Student: What is the starting design, and how does it sit on its target, Protein ninG? These are the sequences.

Target: MKKIDLPKLKKKAQEVFNRWIRERDKNFGCISCGGNVDHAGHYFSSGHYTILTFDEINVNGQCLRCNNFLHGNLIHYRMGLVERYGDKIVGELEIKSRNKVKKWDRVELEDIISKYKL

Starting nanobody: QVQLQESGGGLVQAGGSLRLSCAASGTTFRYWNMGWYRQAPGKEREFVAAIRVDGSTKYADSVKGRFTISRDNAKNTVYLQMNSLKPEDTAVYYCAVLQGFSRRKLKAAYWGQGTQVTVSS

Modelled complex:
């Protein structure tokens, strides 16, 4: 069997993970405003904080308005995180973000796909 | 999806104790705020206790000091230890996954099916 290239595998893992997040959060509502869950939005962006790409606290359901028009609505995002998880867990996430970069290897990405497949 | 199954209800004499359990399905339990509610016949469902993912708790005034909520994330289970039970504690007790933890956000996103607790005089 030919191996899928690494960028495509990462994209697939993100799609699987994001779908899992939307399903997890559909009855919780948008983390920022309580509205509909349209997207899997990030507190720390996956482009800049690759270590947090698949972090279950960093990624939460968001409505189209908060994620797109309000550029993530990050002040209210953080307020939602504290309401849901408490200051300690949000603080731990923020400490983890200080080590921004992680290169995801093939085995890790395949494990992510398997773990979050609906 | 999210499924909750309560157990541990039953008949107990006033002054007695009972421990309710709620087993949750899913790999995300450790990230859920959990709560207990109760509903007596002819009354509205009322809040009893809640526990956040960080372990912080809230209680209804009527149960403070008598009931203790706890969780075991390894077993995907939340508990309600009920001590010094009174006849007015008689109700169907429901486990819930909560949308938030503030007074305005102690709304349930998912409910269990309930377990009967009956406290006799």
């Amino acid at each position: 069997m030919k191996k899928i290239d690494l960028p495509k595998l990462k994209k697939k893992a993100q799609e699987v993970f994001n779908r899992w997040i939307r399903e997890r959060d559909k009855n919780f509502g948008c983390i920022s405003c309580g509205g509909n869950v349209d997207h899997a939005g990030h507190y720390f962006s996956s482009g800049h904080y690759t270590i947090l790409t698949f972090d279950e606290i960093n990624v939460n359901g968001q409505c189209l308005r908060c994620n797109n028009f309000l550029h993530g609505n990050l002040i209210h995002y953080r307020m939602g995180l504290v309401e849901r998880y408490g200051d300690k867990i949000v603080g731990e996430l923020e400490i983890k973000s200080r080590n921004k970069v992680k290169k995801w290897d093939r085995v890790e990405l395949e494990d992510i796909i398997s773990k979050y497949k609906l | 999806q999210v499924q909750l199954q309560e157990s541990g209800g039953g008949l107990v004499q006033a002054g007695g104790s009972l421990r309710l359990s709620c087993a949750a399905s899913g790999t995300t339990f450790r990230y859920w705020n959990m709560g207990w509610y109760r509903q007596a016949p002819g009354k509205e469902r009322e809040f009893v206790a809640a526990i956040r993912v960080d372990g912080s708790t809230k209680y209804a005034d009527s149960v403070k000091g008598r009931f203790t909520i706890s969780r075991d994330n390894a077993k995907n289970t939340v508990y309600l230890q009920m001590n010094s039970l009174k006849p007015e504690d008689t109700a169907v007790y429901y486990c819930a996954v909560l949308q938030g933890f503030s007074r305005r956000k102690l709304k349930a996103a998912y409910w269990g099916q309930g377990t009967q607790v009956t406290v006799s005089s």

Tutor: All three CDR loops meet a largely helical patch. In CDR1, the binder's Y31 lies against target E56, I57 and Y85, while N33 hydrogen-bonds to the backbone of target R84. In CDR2, R52 and V53 sit by target Y85. CDR3 covers target N27 and F28 and hydrogen-bonds to target E83. Numbering is sequential along each chain, with no antibody scheme. All structures and binding effects here are computed estimates that experiments would have to confirm.

Student: With that as the reference, what does editing the binder's D to M at position 54 do?

Tutor: Predicted binding is weaker. D54, in CDR2, only grazes target Y85, G86 and I89, and with methionine the binder has no reliable placement. An exposed position like this may suit a charged side chain better than a greasy one.

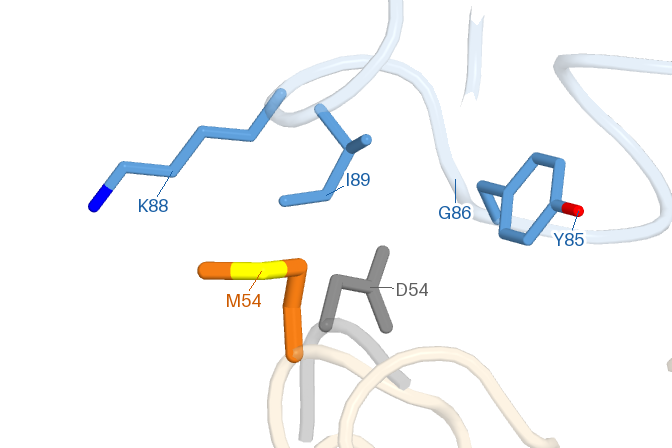
D to M at position 54 near target Y85, G86, K88 and I89, with the old side chain gray, the new one orange and target residues blue. Only one of the repeated predictions is pictured each time, with dashes for its possible hydrogen bonds; the text follows the consensus of the predictions, so the two can differ.

Student: What about Q to F at position 99 with F to N at position 101?

Tutor: That design underperforms in silico. In the reference's CDR3, Q99 hydrogen-bonds to the backbone of target N27, and the backbone of F101 bonds to target E83. The edited binder's position is uncertain. Phenylalanine cannot make glutamine's side-chain bond, but either edit could be responsible.

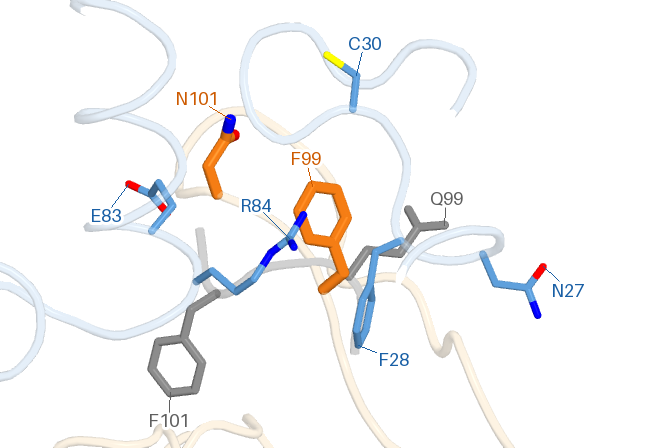
Q to F at position 99 and F to N at position 101, with target N27, F28, E83 and R84.

Student: And D to Y at position 54 with L to F at position 98?

Tutor: The pair is predicted to impair binding. D54 brushes the target around G86, and L98 in CDR3 brushes target F28. With aromatic rings at both, no dependable complex emerges, so I cannot tell which is harder to accommodate.

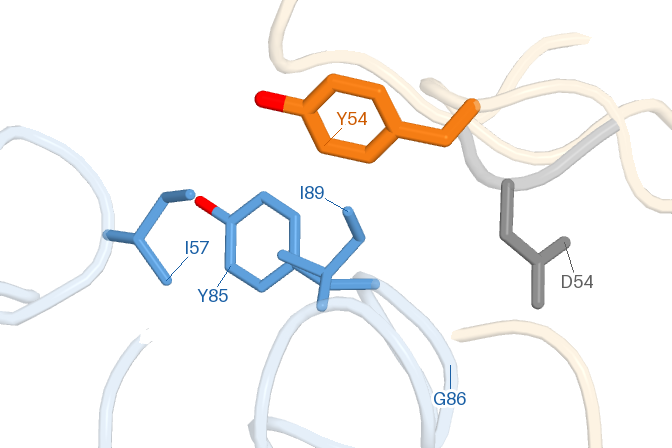
D to Y at position 54, with target I57, Y85, G86 and I89.

Student: Suppose we take D to L at position 54 and K to R at position 105.

Tutor: This is a poorer predicted binder. K105 in CDR3 rests against target E83, and arginine keeps its charge, yet the binding arrangement becomes uncertain. Replacing D54 with an uncharged, more hydrophobic residue is a recurring suspect, though only methionine is tested alone.

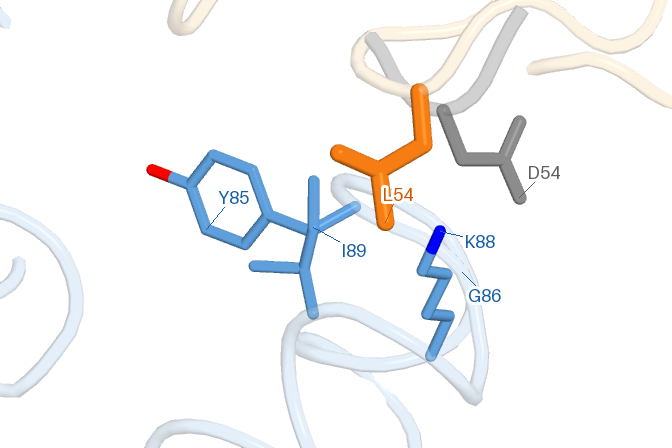
D to L at position 54, overlaid on the earlier design's pose, with target Y85, G86, K88 and I89.

Student: How about T to L at position 28, W to F at position 32 and K to I at position 58?

Tutor: Predicted binding is about the same. In CDR1, L28 meets target W20 and R24 as threonine does, and F32 sits more closely against target F28 than tryptophan. Position 58 stays clear of the target. Binder Y31 and R52 gain hydrogen bonds, but K105 leaves target E83, so the changes may offset each other. The reference stays.

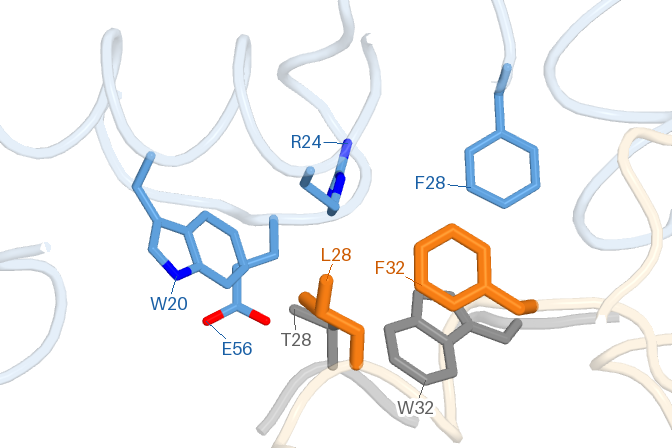
T to L at position 28 and W to F at position 32, with target W20, R24, F28 and E56.

Student: What happens with R to K at position 30?

Tutor: It performs much like the reference in silico and is not kept. R30 in CDR1 sits near target K115, a like charge, whereas lysine has no lasting contact. Any relief may be balanced elsewhere: binder Y110 gains contact with target F28, but Y31, R52 and K105 each lose some.

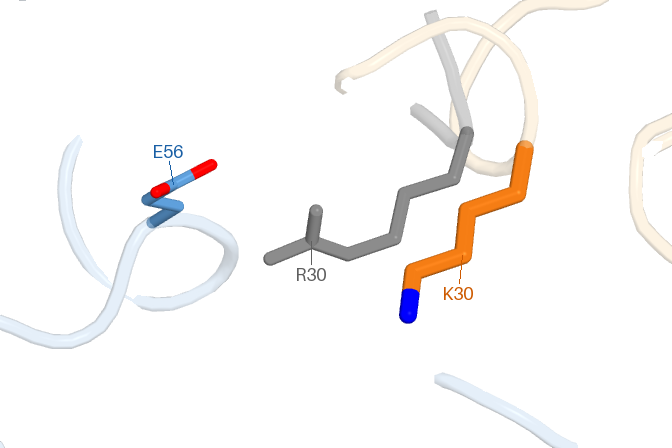
R to K at position 30, with target E56.

Student: And V to F at position 53?

Tutor: The edit is predicted to impair binding. V53 nestles against target Y85 and I89, and with phenylalanine the binder finds no convincing fit. The surface is hydrophobic, but there may be too little room for a ring.

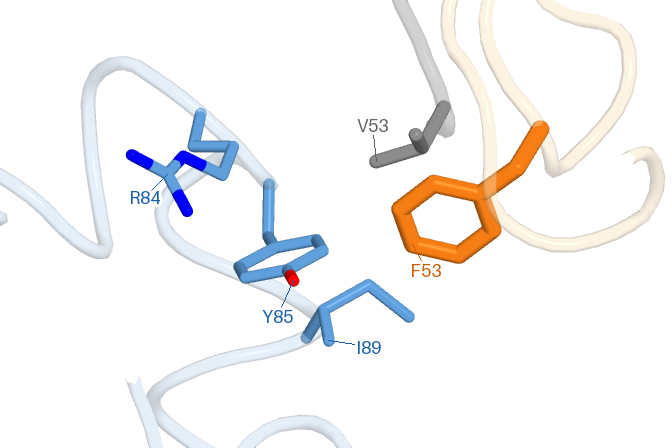
V to F at position 53, with target R84, Y85 and I89.

Student: What about Q to P at position 99 with R to S at position 104?

Tutor: Predicted binding is essentially unchanged, so the reference stands. Proline gives up the hydrogen bond to target N27 and only skims F28, E83 and R84. Position 104 has no stable contact either way. Binder Y110 gains contacts with target R24 and F28, while R52 and V53 lose Y85. The bond from position 99 seems dispensable here.

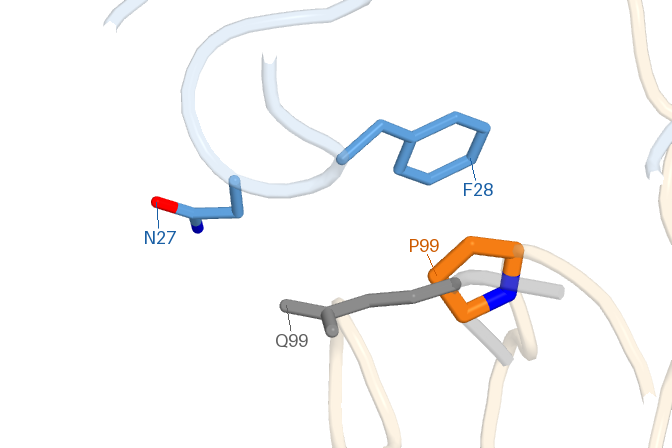
Q to P at position 99, with target N27 and F28.

Student: What comes of V to A at position 53, D to E at position 54 and Q to K at position 99?

Tutor: Predicted binding is far stronger, and this design becomes the reference. K99 keeps the bond to the backbone of target N27 and also lies against F28, as lysine's long carbon chain allows. A53 only grazes target I89, and E54 has no persistent contact.

The wider interface shifts too. Binder T28, A109 and Y110 gain hydrogen bonds to target E56, N27 and R24 respectively, while T28 leaves target W20, Y31 leaves E56 and R52 loses its bond to V82. A smaller residue at 53 might let the loops settle differently, but no single edit can take the credit.

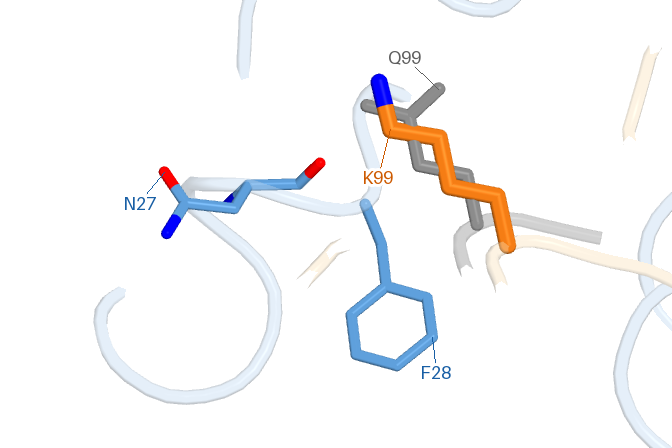
Q to K at position 99, with target N27 and F28.

Student: On that reference, what does F to K at position 101 do?

Tutor: It underperforms badly in silico. F101 bonds to target E83 through its backbone, which lysine could also do, yet the model cannot place the binder with confidence. The contacts do not explain this, though the ring may help shape CDR3.

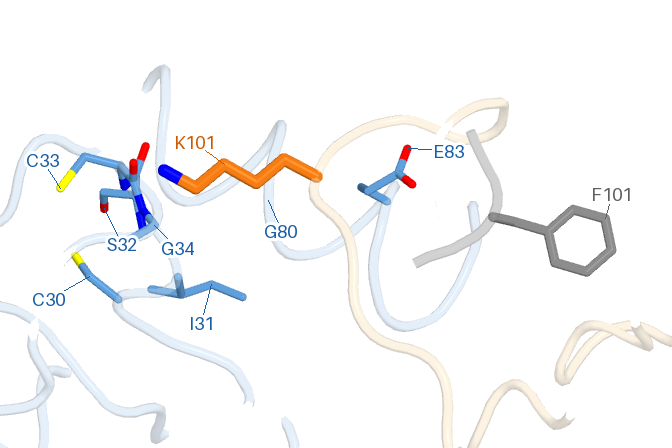
F to K at position 101, overlaid on the earlier design's pose, with target residues C30 to G34, G80 and E83.

Student: And N to Y at position 33?

Tutor: Predicted binding is weaker. N33's hydrogen bond to the backbone of target R84 goes, and tyrosine makes only glancing contact with E83 and R84. Binder R52 and E54 gain bonds, but T28 loses target E56, and F101 and K105 lose E83. The bulkier side chain seems to unsettle the surrounding contacts in this setting.

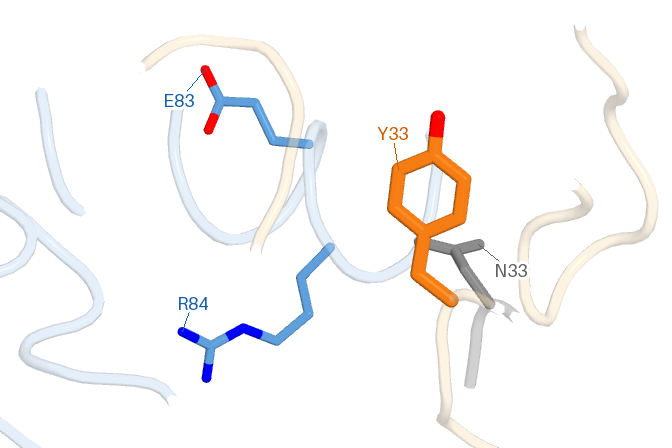
N to Y at position 33, with target E83 and R84.

Student: How does G to A at position 100 fare?

Tutor: It gives a poorer predicted binder. Alanine presses against target E83, which glycine hardly reaches, but neighboring binder F101 loses its backbone bond to E83. This stretch of CDR3 may need glycine's small size or flexibility.

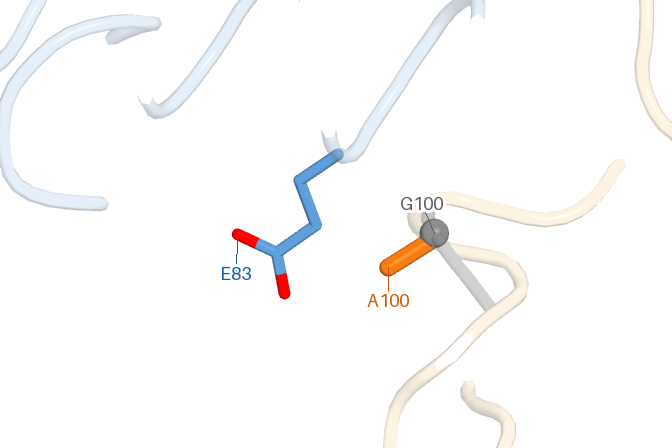
G to A at position 100, with target E83.

Student: What about W to Y at position 32?

Tutor: It outperforms the reference in silico and replaces it. Here W32 contacts target R24 and F28, whereas tyrosine lies against F28 and Y85. Binder R30 also gains a salt bridge with target E92, and Y31 reaches I89. The smaller ring plausibly lets CDR1 sit closer to that helix.

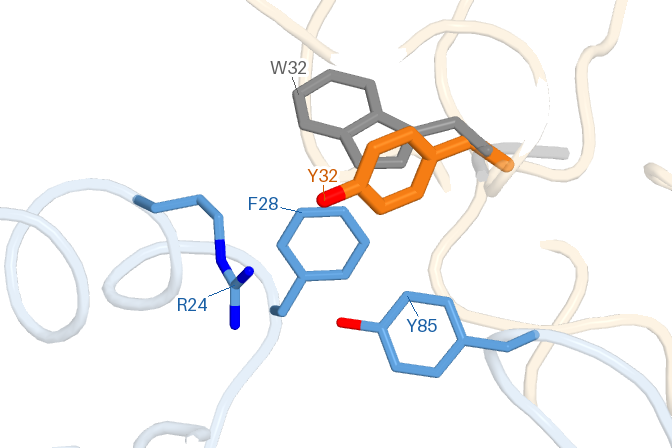
W to Y at position 32, with target R24, F28 and Y85.

Student: Suppose we combine N to Y at position 33, S to D at position 56 and R to E at position 103.

Tutor: Predicted binding holds about level, and the reference stays. Y33 trades asparagine's bond to target R84 for contact with R84 and Y85 and a bond to the backbone of G86. Positions 56 and 103 remain off the interface. Tyrosine's effect at 33 apparently depends on context, whether that means Y32 or the accompanying edits.

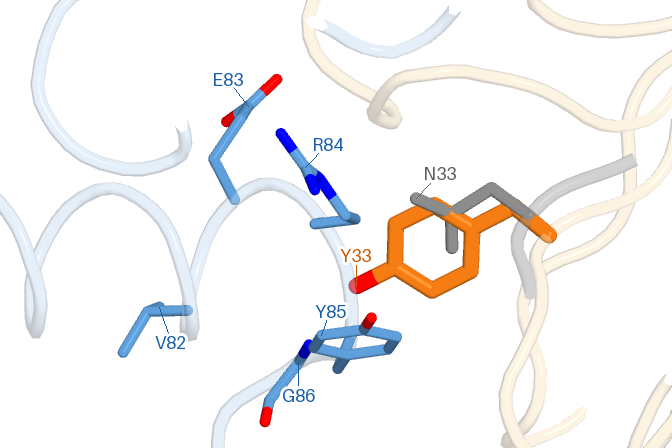
N to Y at position 33, with target residues V82 to G86.

Student: And N to E at position 33?

Tutor: Predicted binding is much weaker. Glutamate cannot donate a hydrogen bond as asparagine does, and it loses the backbone of target R84 without finding another partner. Its charge may also be unwelcome near target E83. Binder R30's salt bridge and Y31's contact with target I89 disappear, and F101's bonding to E83 is rearranged.

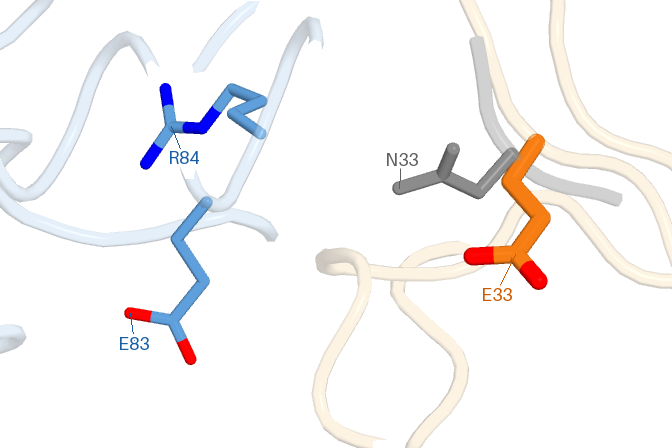
N to E at position 33, with target E83 and R84.

Student: What about Y to W at position 32 with G to N at position 100?

Tutor: The pair is predicted to impair binding severely. W32 touches target R24 as well as F28 and Y85, and N100 leans on target E83, while binder K105 loses it. Added contact is evidently not enough. Both edits probably contribute, since tryptophan at 32 and a side chain at 100 have each fared worse separately.

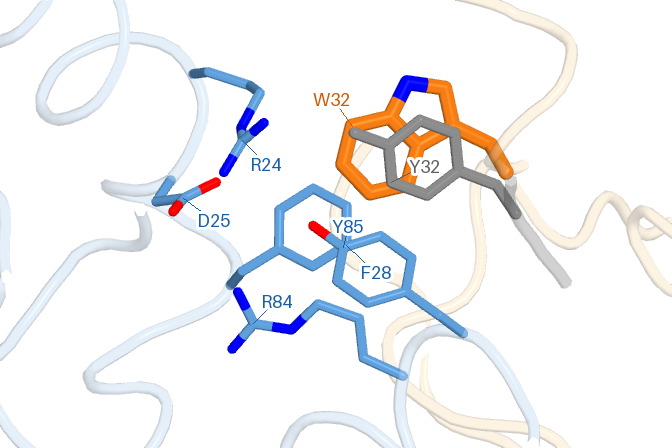
Y to W at position 32, with target R24, D25, F28, R84 and Y85.

Student: And R to S at position 52 with S to D at position 56?

Tutor: This is a better predicted binder and becomes the reference. Neither CDR2 position holds a steady target contact before or after, so direct contacts do not explain the gain. Making the loop more negative near target K88 might help, but the edits' separate effects are unknown.

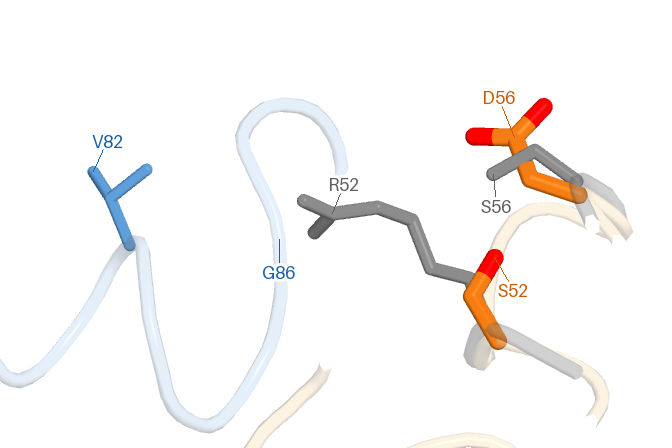
R to S at position 52 and S to D at position 56, with target V82 and G86.

Student: Which design is best overall?

Tutor: That one, with far stronger predicted binding than the start and a confidently modelled interface. It carries the edits to Y32, S52, A53, E54, D56 and K99. Its E54 lies against target G86 and K88 and hydrogen-bonds to the backbone of D87 and K88.

Final nanobody: QVQLQESGGGLVQAGGSLRLSCAASGTTFRYYNMGWYRQAPGKEREFVAAISAEGDTKYADSVKGRFTISRDNAKNTVYLQMNSLKPEDTAVYYCAVLKGFSRRKLKAAYWGQGTQVTVSS

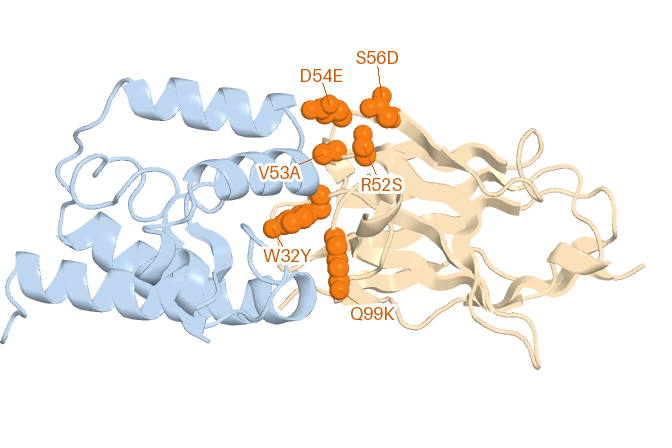
The whole final complex, with the target pale blue, the binder pale orange and side chains that differ from the start as orange spheres.

Student: So what does this target want from a binder?

Tutor: The predictions favor tyrosines at binder positions 31 and 32, covering target F28, I57, Y85 and I89. Polar contacts surround them: T28 to target E56, R30 to E92 and N33 to the backbone of R84.

In CDR3, they favor keeping G100, F101, S102 and K105 around target E83, with V97, K99, A109 and Y110 along target R24, N27 and F28. In CDR2, they favor small residues at 52 and 53 and acidic ones at 54 and 56, although those gains, like K99's, come from combined edits.

They argue against phenylalanine at 53, hydrophobic replacements at 54, glutamate at 33, lysine at 101 and anything larger than glycine at 100. Tyrosine is preferred to tryptophan at 32, and at 33 it offers no predicted advantage over asparagine.